# A nanobody against Trp48 and its surroundings on a Roseibium DUF1801 protein

A loop tryptophan is the most distinctive residue of this site on the DUF1801 domain-containing protein from an unclassified Roseibium. All structures and outcomes here are computed from predicted complexes, assessed at the interface, rather than measured.

Target: MKEETQSDEIYGHYAPPVRQRLLQLRRLILETARKNAAVGDLQETLKWGQPSFMTVKPKTGTTIRIDKDKSEVSDVVLFVHCQTSLVSEWRVLYPHLCFGGNRSVHFRADEPLPEAEISQMVSMALRYHLYKAPRTVS

Starting nanobody, numbered sequentially along its chain: QVQLQESGGGLVQPGGSLRLSCIASGRIPSSSYMGWFRQVPGKERTFVSGIKLSDDSTYYVNSVKGRFTISRDRAKNTVYLQMNSLKPEDTAVYYCAAGQPESDDYYWGQGTQVTVSS

Backbone model:
């Protein structure tokens, strides 16, 4: 009801094929958060027009952003904060996926979204501060 | 230090058009976004449109899609918002902004008033 109206304002400007794939990513993110009791409320908003997902109350992970991709082969992308170790960890787990720098994973337009891998990567991002909490020895 | 200066606001009838400009001074990283937010009195600023400086990808909230067009002139370090088919609900102060999605610490202009009224 309210979520449908907010979803249209956030996703409605994307071209339909891309919008549908972004809505699949959105579903996976929301489902992953719901299945993990340690993850607090997930807040969806826009960051410079990009759908963004923040853990709140408590803040257990890093923000996930999703967007269209301007690559020749990829149509959608998922971003995390470039200062996290997430992309380096994902490269080890999923060497077959395409990653950008320290901040993104890109999904090919000619393939179905790899839902199991995405759910695991999302789980790692939403819980990032739980397993990467500082154990800094000063 | 980045400074942003908007221009182009004014009073226009419903269905009319305006073109906002934002001139940036100072160095903005190529990984940044520039764009426009708007604010109605008593409410928070809300995103309207943005452009990613690295590849010129454009972004809009759905309520302005098809009516507003963001663009830029790299040589003049200027971002434009062409606003067509204006409606009374577009009435707001429009702010130019520059920043990155990973931060909430943006550079802001002073704002320019857009009023859509008969």

In the starting model, the binder's Tyr33, Phe37, Phe47, Ala97, Pro101 and Tyr106 surround the target's Trp48. Acidic CDR3 residues pair with the target's Lys47 and Arg65, CDR2 meets its Asp67, Lys68 and Lys70, and the adjoining framework lies along its Asp8 to His13 stretch. Each mutant is built on, and compared with, the best design so far, called the template.

## T58D

The binder's Thr58, in CDR2, hydrogen-bonds through its backbone to the target's Lys68. Predicted binding strength for T58D seems level with the template, which stays unchanged. Asp58 makes the same backbone bond, and its charge finds no salt bridge with the lysine.

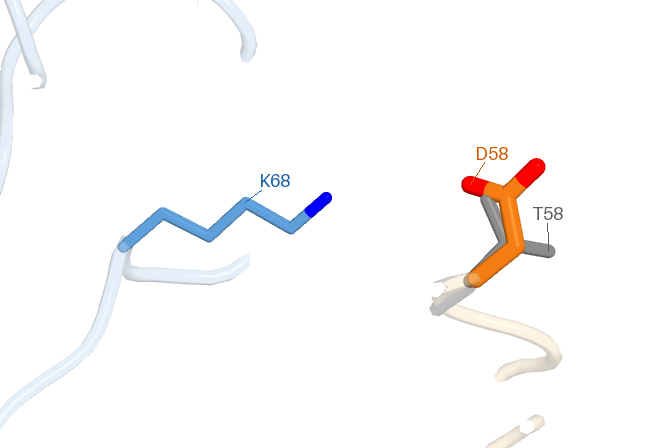
T58D beside the target's Lys68, with the old side chain gray, the new one orange and target residues blue. Only one of the repeated predictions is pictured each time, with dashes for its possible hydrogen bonds; the discussion ignores those that don't recur across predictions.

## A97V/A98T

In CDR3, Ala97 packs against the target's Trp48, while Ala98 only grazes it. Relative to the template, A97V/A98T makes the nanobody a far poorer predicted binder. Val97 and Thr98 keep much the same contacts, which leaves the loss unexplained. Beta-branched side chains may strain the base of the loop, but neither edit is isolated.

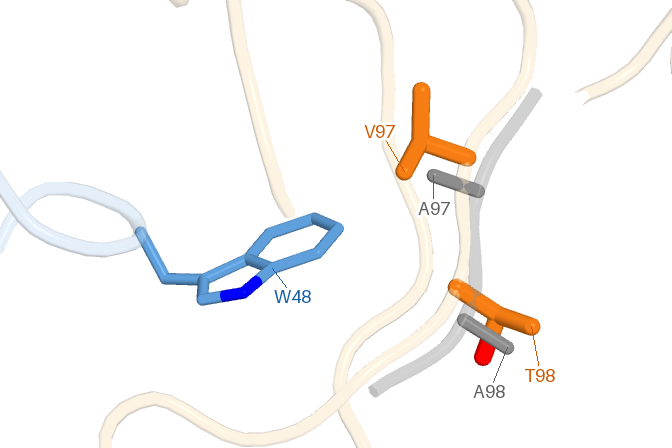
A97V/A98T near the target's Trp48.

## Y33M/P101D

Tyr33 in CDR1 rests on the target's Trp48 and hydrogen-bonds to its Gln50, while Pro101 in CDR3 lies against its Trp48 and Arg65. The computed verdict on Y33M/P101D is strongly detrimental. The mutant has no reliable pose, so new contacts cannot be read. Removing two rings from around the tryptophan is a plausible cause.

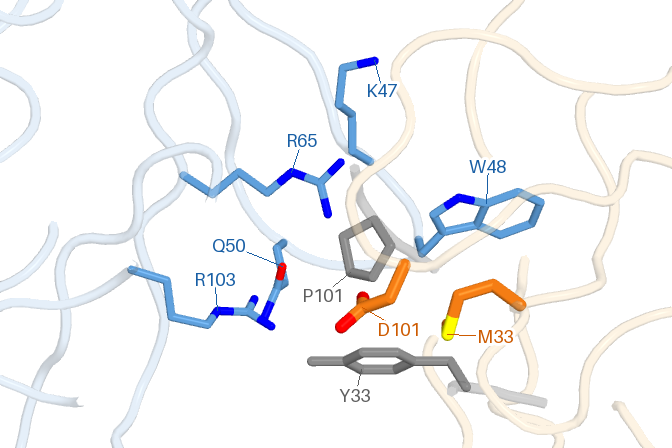
Y33M/P101D with the target's Lys47, Trp48, Gln50, Arg65 and Arg103.

## Y33F/A98Y

This pair removes the Tyr33 hydroxyl, a partner for the target's Gln50, and enlarges Ala98 at the edge of the target's Trp48. Compared with the template, Y33F/A98Y is predicted to enhance affinity, and both edits are carried forward.

Phe33 keeps the tryptophan packing without the Gln50 bond, and Tyr98 still only brushes Trp48. Hydrogen bonds from the binder's Asp55 and Lys65 to the target's Lys70 and Gly12 also disappear, so the contacts do not explain the gain. The hydroxyl at position 33 appears dispensable, but either edit could supply the benefit.

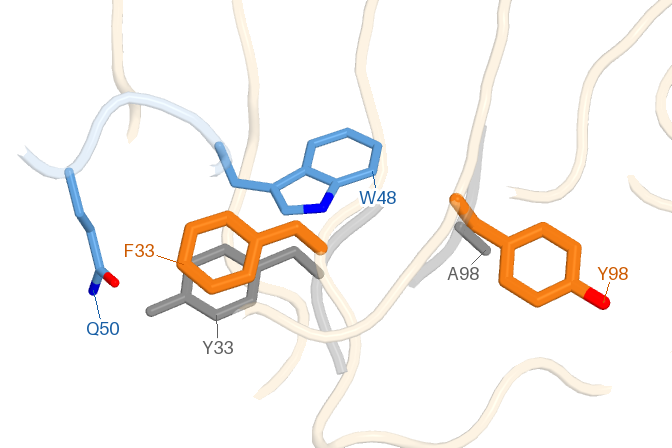
Y33F/A98Y with the target's Trp48 and Gln50.

## T58R/D104S

Thr58 holds its backbone bond to the target's Lys68, and Asp104 in CDR3 forms a salt bridge with the target's Lys47. The prediction classes T58R/D104S as affinity-reducing. Arg58 hardly reaches Lys68, and Ser104 has no lasting target contact. Either lost interaction could account for the decline, and both edits make the binder more positive near lysines.

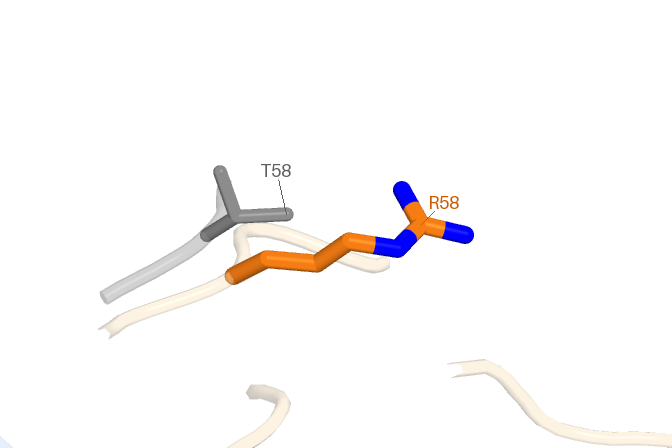
T58R, with no target residue close enough to be drawn.

## S103K

Ser103 in CDR3 makes no persistent contact with the target. By the model's reckoning, S103K is a stronger binder than the template, and it becomes the new template. Lys103 has no steady partner either, although the binder's Lys65 regains its bond to the target's Gly12 backbone. The effect is presumably indirect, perhaps through loop conformation.

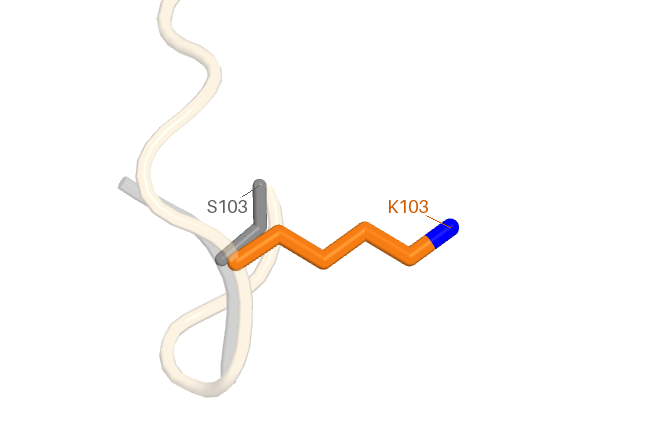
S103K, with no target residue near enough to show.

## G99R

Gly99 in CDR3 lies just within reach of the target's Trp48. Modelled binding strength for G99R seems far lower than for the template. No dependable pose emerges. There may be no room for arginine, or the loop may need a backbone geometry that glycine allows.

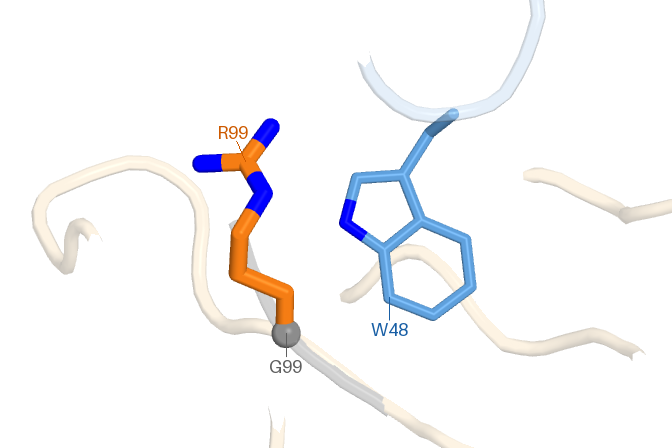
G99R laid onto the template's pose, beside the target's Trp48.

## Y106K

Tyr106 in CDR3 forms part of the wall around the target's Trp48. Y106K leaves the nanobody an equivalent predicted binder, and the template keeps tyrosine. Lys106 still packs against Trp48, though the binder's Ala97 no longer does, and its Glu102 loses a bond to the target's Cys82 backbone. Lysine's long chain and positive charge both suit an indole face, which may compensate.

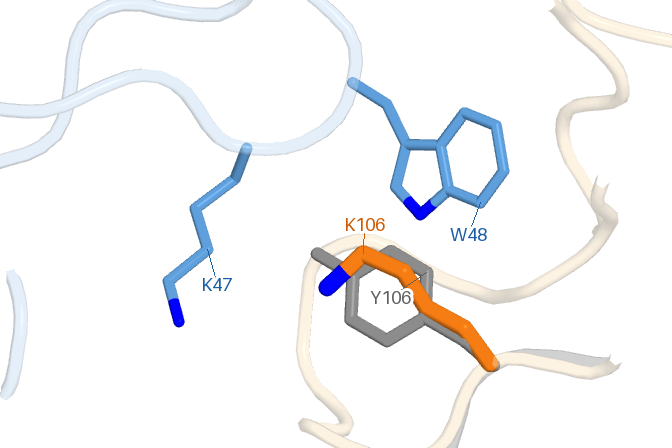
Y106K with the target's Lys47 and Trp48.

## Y59I/E102Q/D104E

Tyr59 in CDR2 contacts the target's His13, Gly49, Asp67 and Lys68, hydrogen-bonding to Asp67. Glu102 in CDR3 now lies against the target's His81 and Cys82 and pairs with its Arg103, while Asp104 pairs with its Lys47. The computed verdict on Y59I/E102Q/D104E is severely detrimental.

Ile59 makes only glancing contacts, Gln102 and Glu104 make no stable ones, and the Thr58 backbone bond is among the other losses. Even the retained charge at position 104 does not save its bridge here. Three anchors go together, so the damage cannot be apportioned.

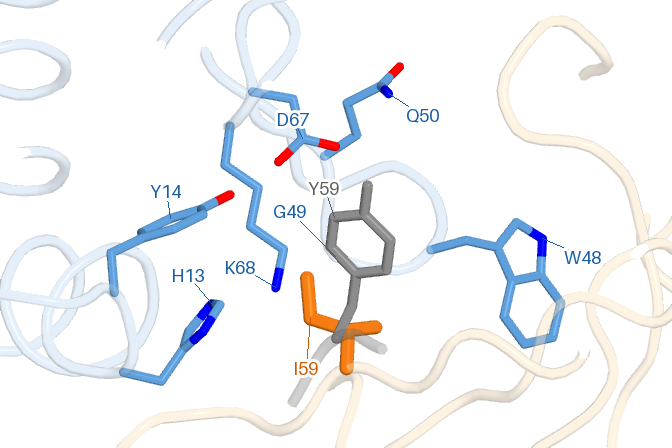
Y59I among target residues including His13, Trp48, Gly49, Asp67 and Lys68.

## S31D/S57T/Q100N

Ser31 in CDR1 has no steady contact, Ser57 in CDR2 skims the target's Lys68, and Gln100 in CDR3 skims its Trp48. S31D/S57T/Q100N is predicted to enhance affinity over the template, and all three edits are kept.

The new residues remain peripheral, with Thr57 also brushing the target's Lys70. Elsewhere, the binder's Asn62 gains a bond to the target's His13 backbone and Pro101 gains packing against its Lys47, while Phe33, Tyr59 and Lys65 shed contacts with its Gln50, Lys68 and Gly12. A subtle reseating may be responsible, but no single edit can be credited.

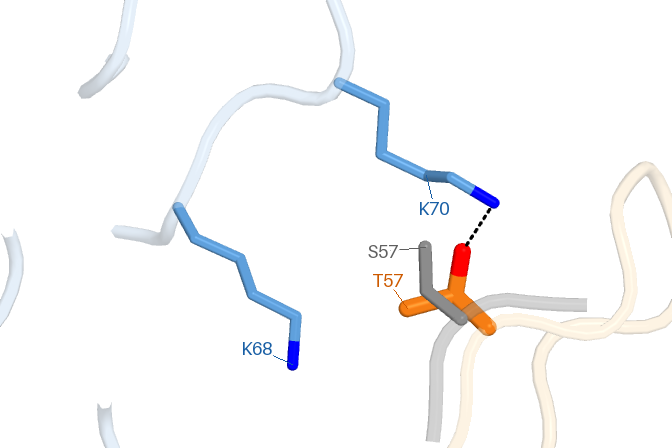
S57T beside the target's Lys68 and Lys70.

## G99W/P101V

Gly99 borders the target's Trp48, and Pro101 now sits against its Lys47, Trp48 and Arg65. G99W/P101V is classed by the prediction as sharply affinity-reducing. The model cannot place this mutant with confidence. As with G99R, crowding at position 99 is plausible, though losing the proline may contribute.

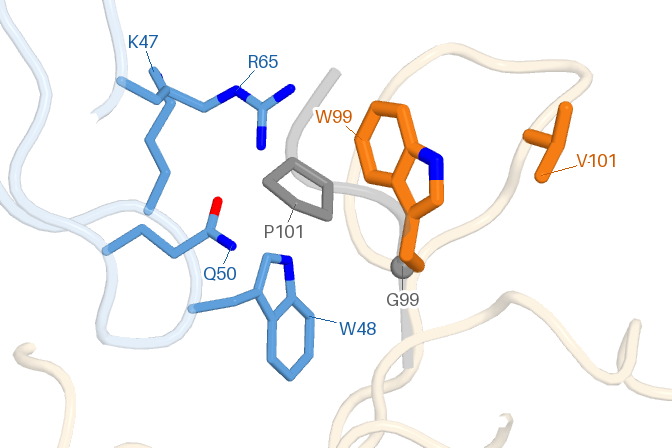
G99W/P101V laid onto the template's pose, with the target's Lys47, Trp48, Gln50 and Arg65.

## Y106D

The binder's Tyr106 lies against the target's Trp48. By the model's reckoning, Y106D is a much weaker binder than the template. Asp106 still touches Trp48 and even hydrogen-bonds to it. A short carboxylate probably covers the indole less well than tyrosine or lysine, and the bond may not repay the cost of stripping water from the charge.

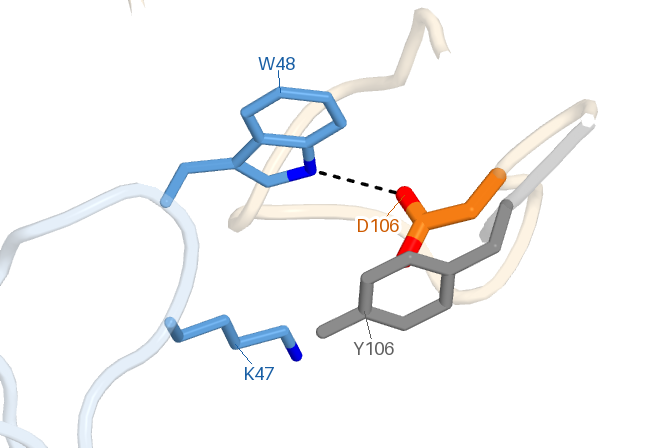
Y106D with the target's Lys47 and Trp48.

## G35L/Y98H

Gly35 in CDR1 and Tyr98 in CDR3 both make only slight contact with the target's Trp48. Predicted binding strength for G35L/Y98H falls far below the template's. No trustworthy pose results. Leucine may fill space that the tryptophan needs, but a cost from His98 cannot be excluded.

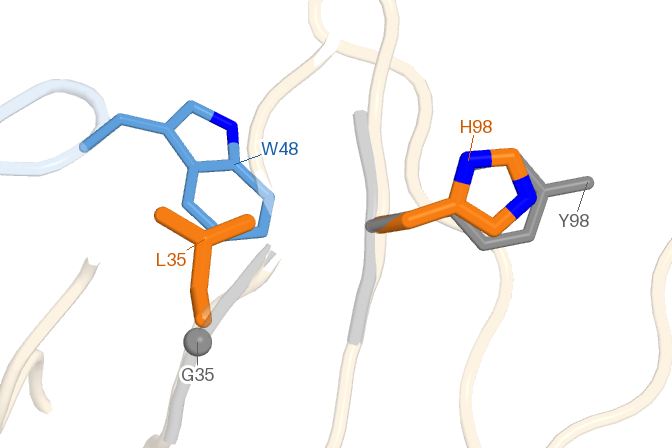
G35L/Y98H laid onto the template's pose, near the target's Trp48.

## F33I/D55N/Y98W

Phe33 packs against the target's Trp48, Tyr98 grazes it, and Asp55 in CDR2 just reaches the target's Lys70. Relative to the template, F33I/D55N/Y98W gives a far poorer predicted binder. The replacements keep similar contacts, and only Pro101's packing against the target's Lys47 is lost, which explains little. Isoleucine may match the indole less well than a flat ring, but that edit is not isolated.

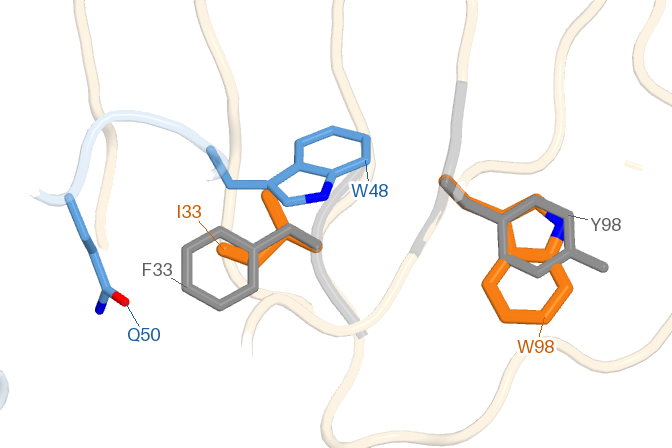
F33I and Y98W with the target's Trp48 and Gln50.

## N100Y/P101V/E102D

In CDR3, Asn100 skirts the target's Trp48, Pro101 contacts its Lys47, Trp48 and Arg65, and Glu102 reaches its His81, Cys82 and Arg103. The computed verdict on N100Y/P101V/E102D is detrimental.

Tyr100 stays marginal, and Val101 retains only Arg65. The shorter Asp102 pairs with Arg65 and bonds through its backbone to His81, giving up Cys82 and Arg103. The Thr58 backbone bond also goes. Contacts gained here and elsewhere apparently do not offset these losses.

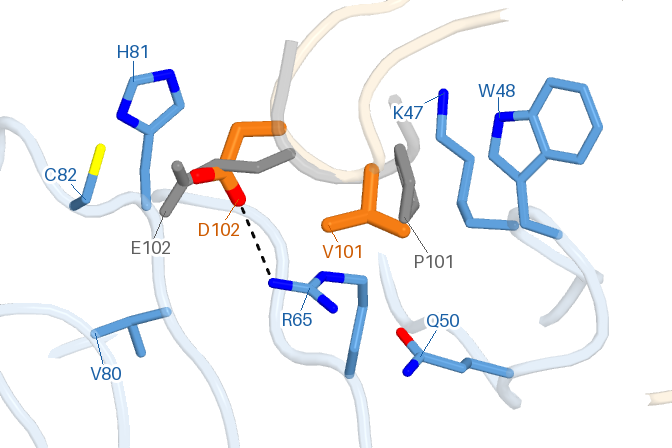
P101V and E102D among target residues including Lys47, Trp48, Arg65, His81 and Cys82.

## F33I/A97V/D104S

Phe33 and Ala97 flank the target's Trp48, and Asp104 pairs with its Lys47. F33I/A97V/D104S is predicted to reduce affinity greatly compared with the template. Its pose is too uncertain to interpret. Each edit also occurs in another weakened mutant, and together they may distort the tryptophan pocket while removing the neighbouring salt bridge.

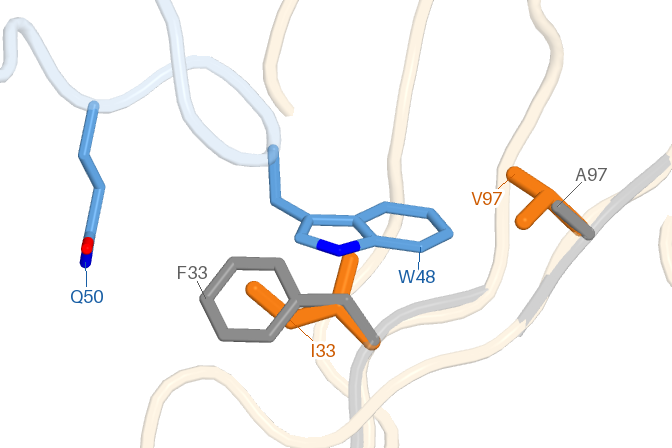
F33I and A97V laid onto the template's pose, with the target's Trp48 and Gln50.

## Y106F

This edit removes only the hydroxyl from Tyr106, which packs against the target's Trp48. The prediction classes Y106F as affinity-reducing. Phe106 keeps the packing, so the contacts offer no explanation. Given that lysine is tolerated and aspartate is not, the position may prefer a long nonpolar body with a polar tip.

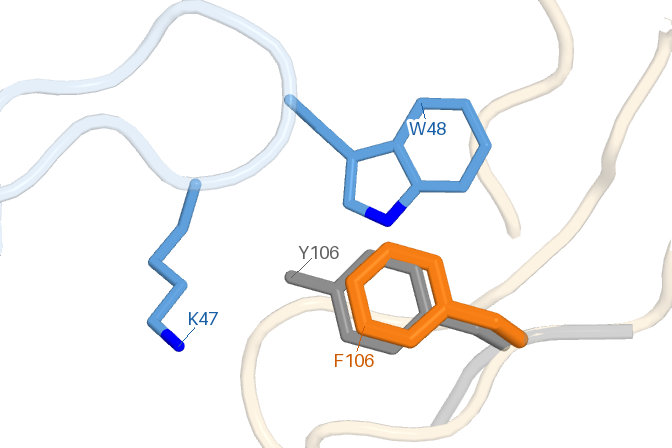
Y106F with the target's Lys47 and Trp48.

## The final design and what the target wants

The best design is the template reached with S31D/S57T/Q100N, carrying S31D/Y33F/S57T/A98Y/Q100N/S103K in all. It is predicted to bind far better than the start, with a confidently modelled interface.

Final sequence: QVQLQESGGGLVQPGGSLRLSCIASGRIPSDSFMGWFRQVPGKERTFVSGIKLSDDTTYYVNSVKGRFTISRDRAKNTVYLQMNSLKPEDTAVYYCAYGNPEKDDYYWGQGTQVTVSS

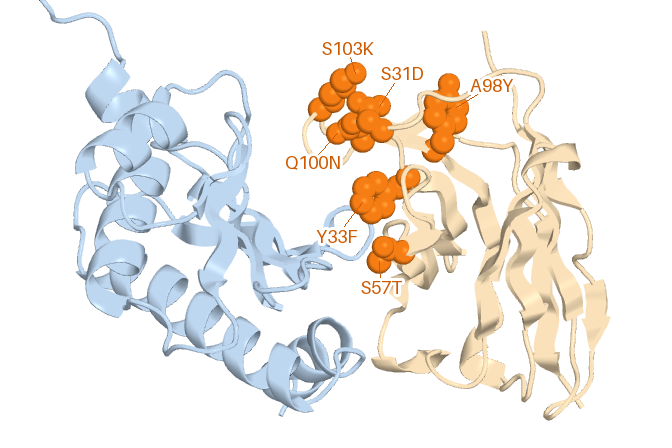
The final complex, with the target pale blue, the binder pale orange and side chains that differ from the start as orange spheres.

The predictions favor a close enclosure of the target's Trp48, built from the binder's Phe33, Ala97, Pro101 and Tyr106, along with the untested Phe37 and Phe47. They point to an aromatic ring at position 33, small residues at 35, 97 and 99, proline at 101, and tyrosine or lysine at 106. Around this pocket they favor keeping Glu102 and Asp104 opposite the target's Arg103 and Lys47, and Tyr59 opposite its Asp67. Framework residues between Tyr60 and Lys65, never edited, hold the target's Asp8 to His13 stretch.

The predicted gains come from mutants that preserve this core and mostly alter its periphery. The changes to avoid are bulk at the binder's glycines beside the pocket, beta-branched residues at 33, 97 or 101, aspartate or phenylalanine at 106, and loss of the acidic anchors. Apart from those at 99 and 106, these warnings rest on combined edits and are correspondingly less certain.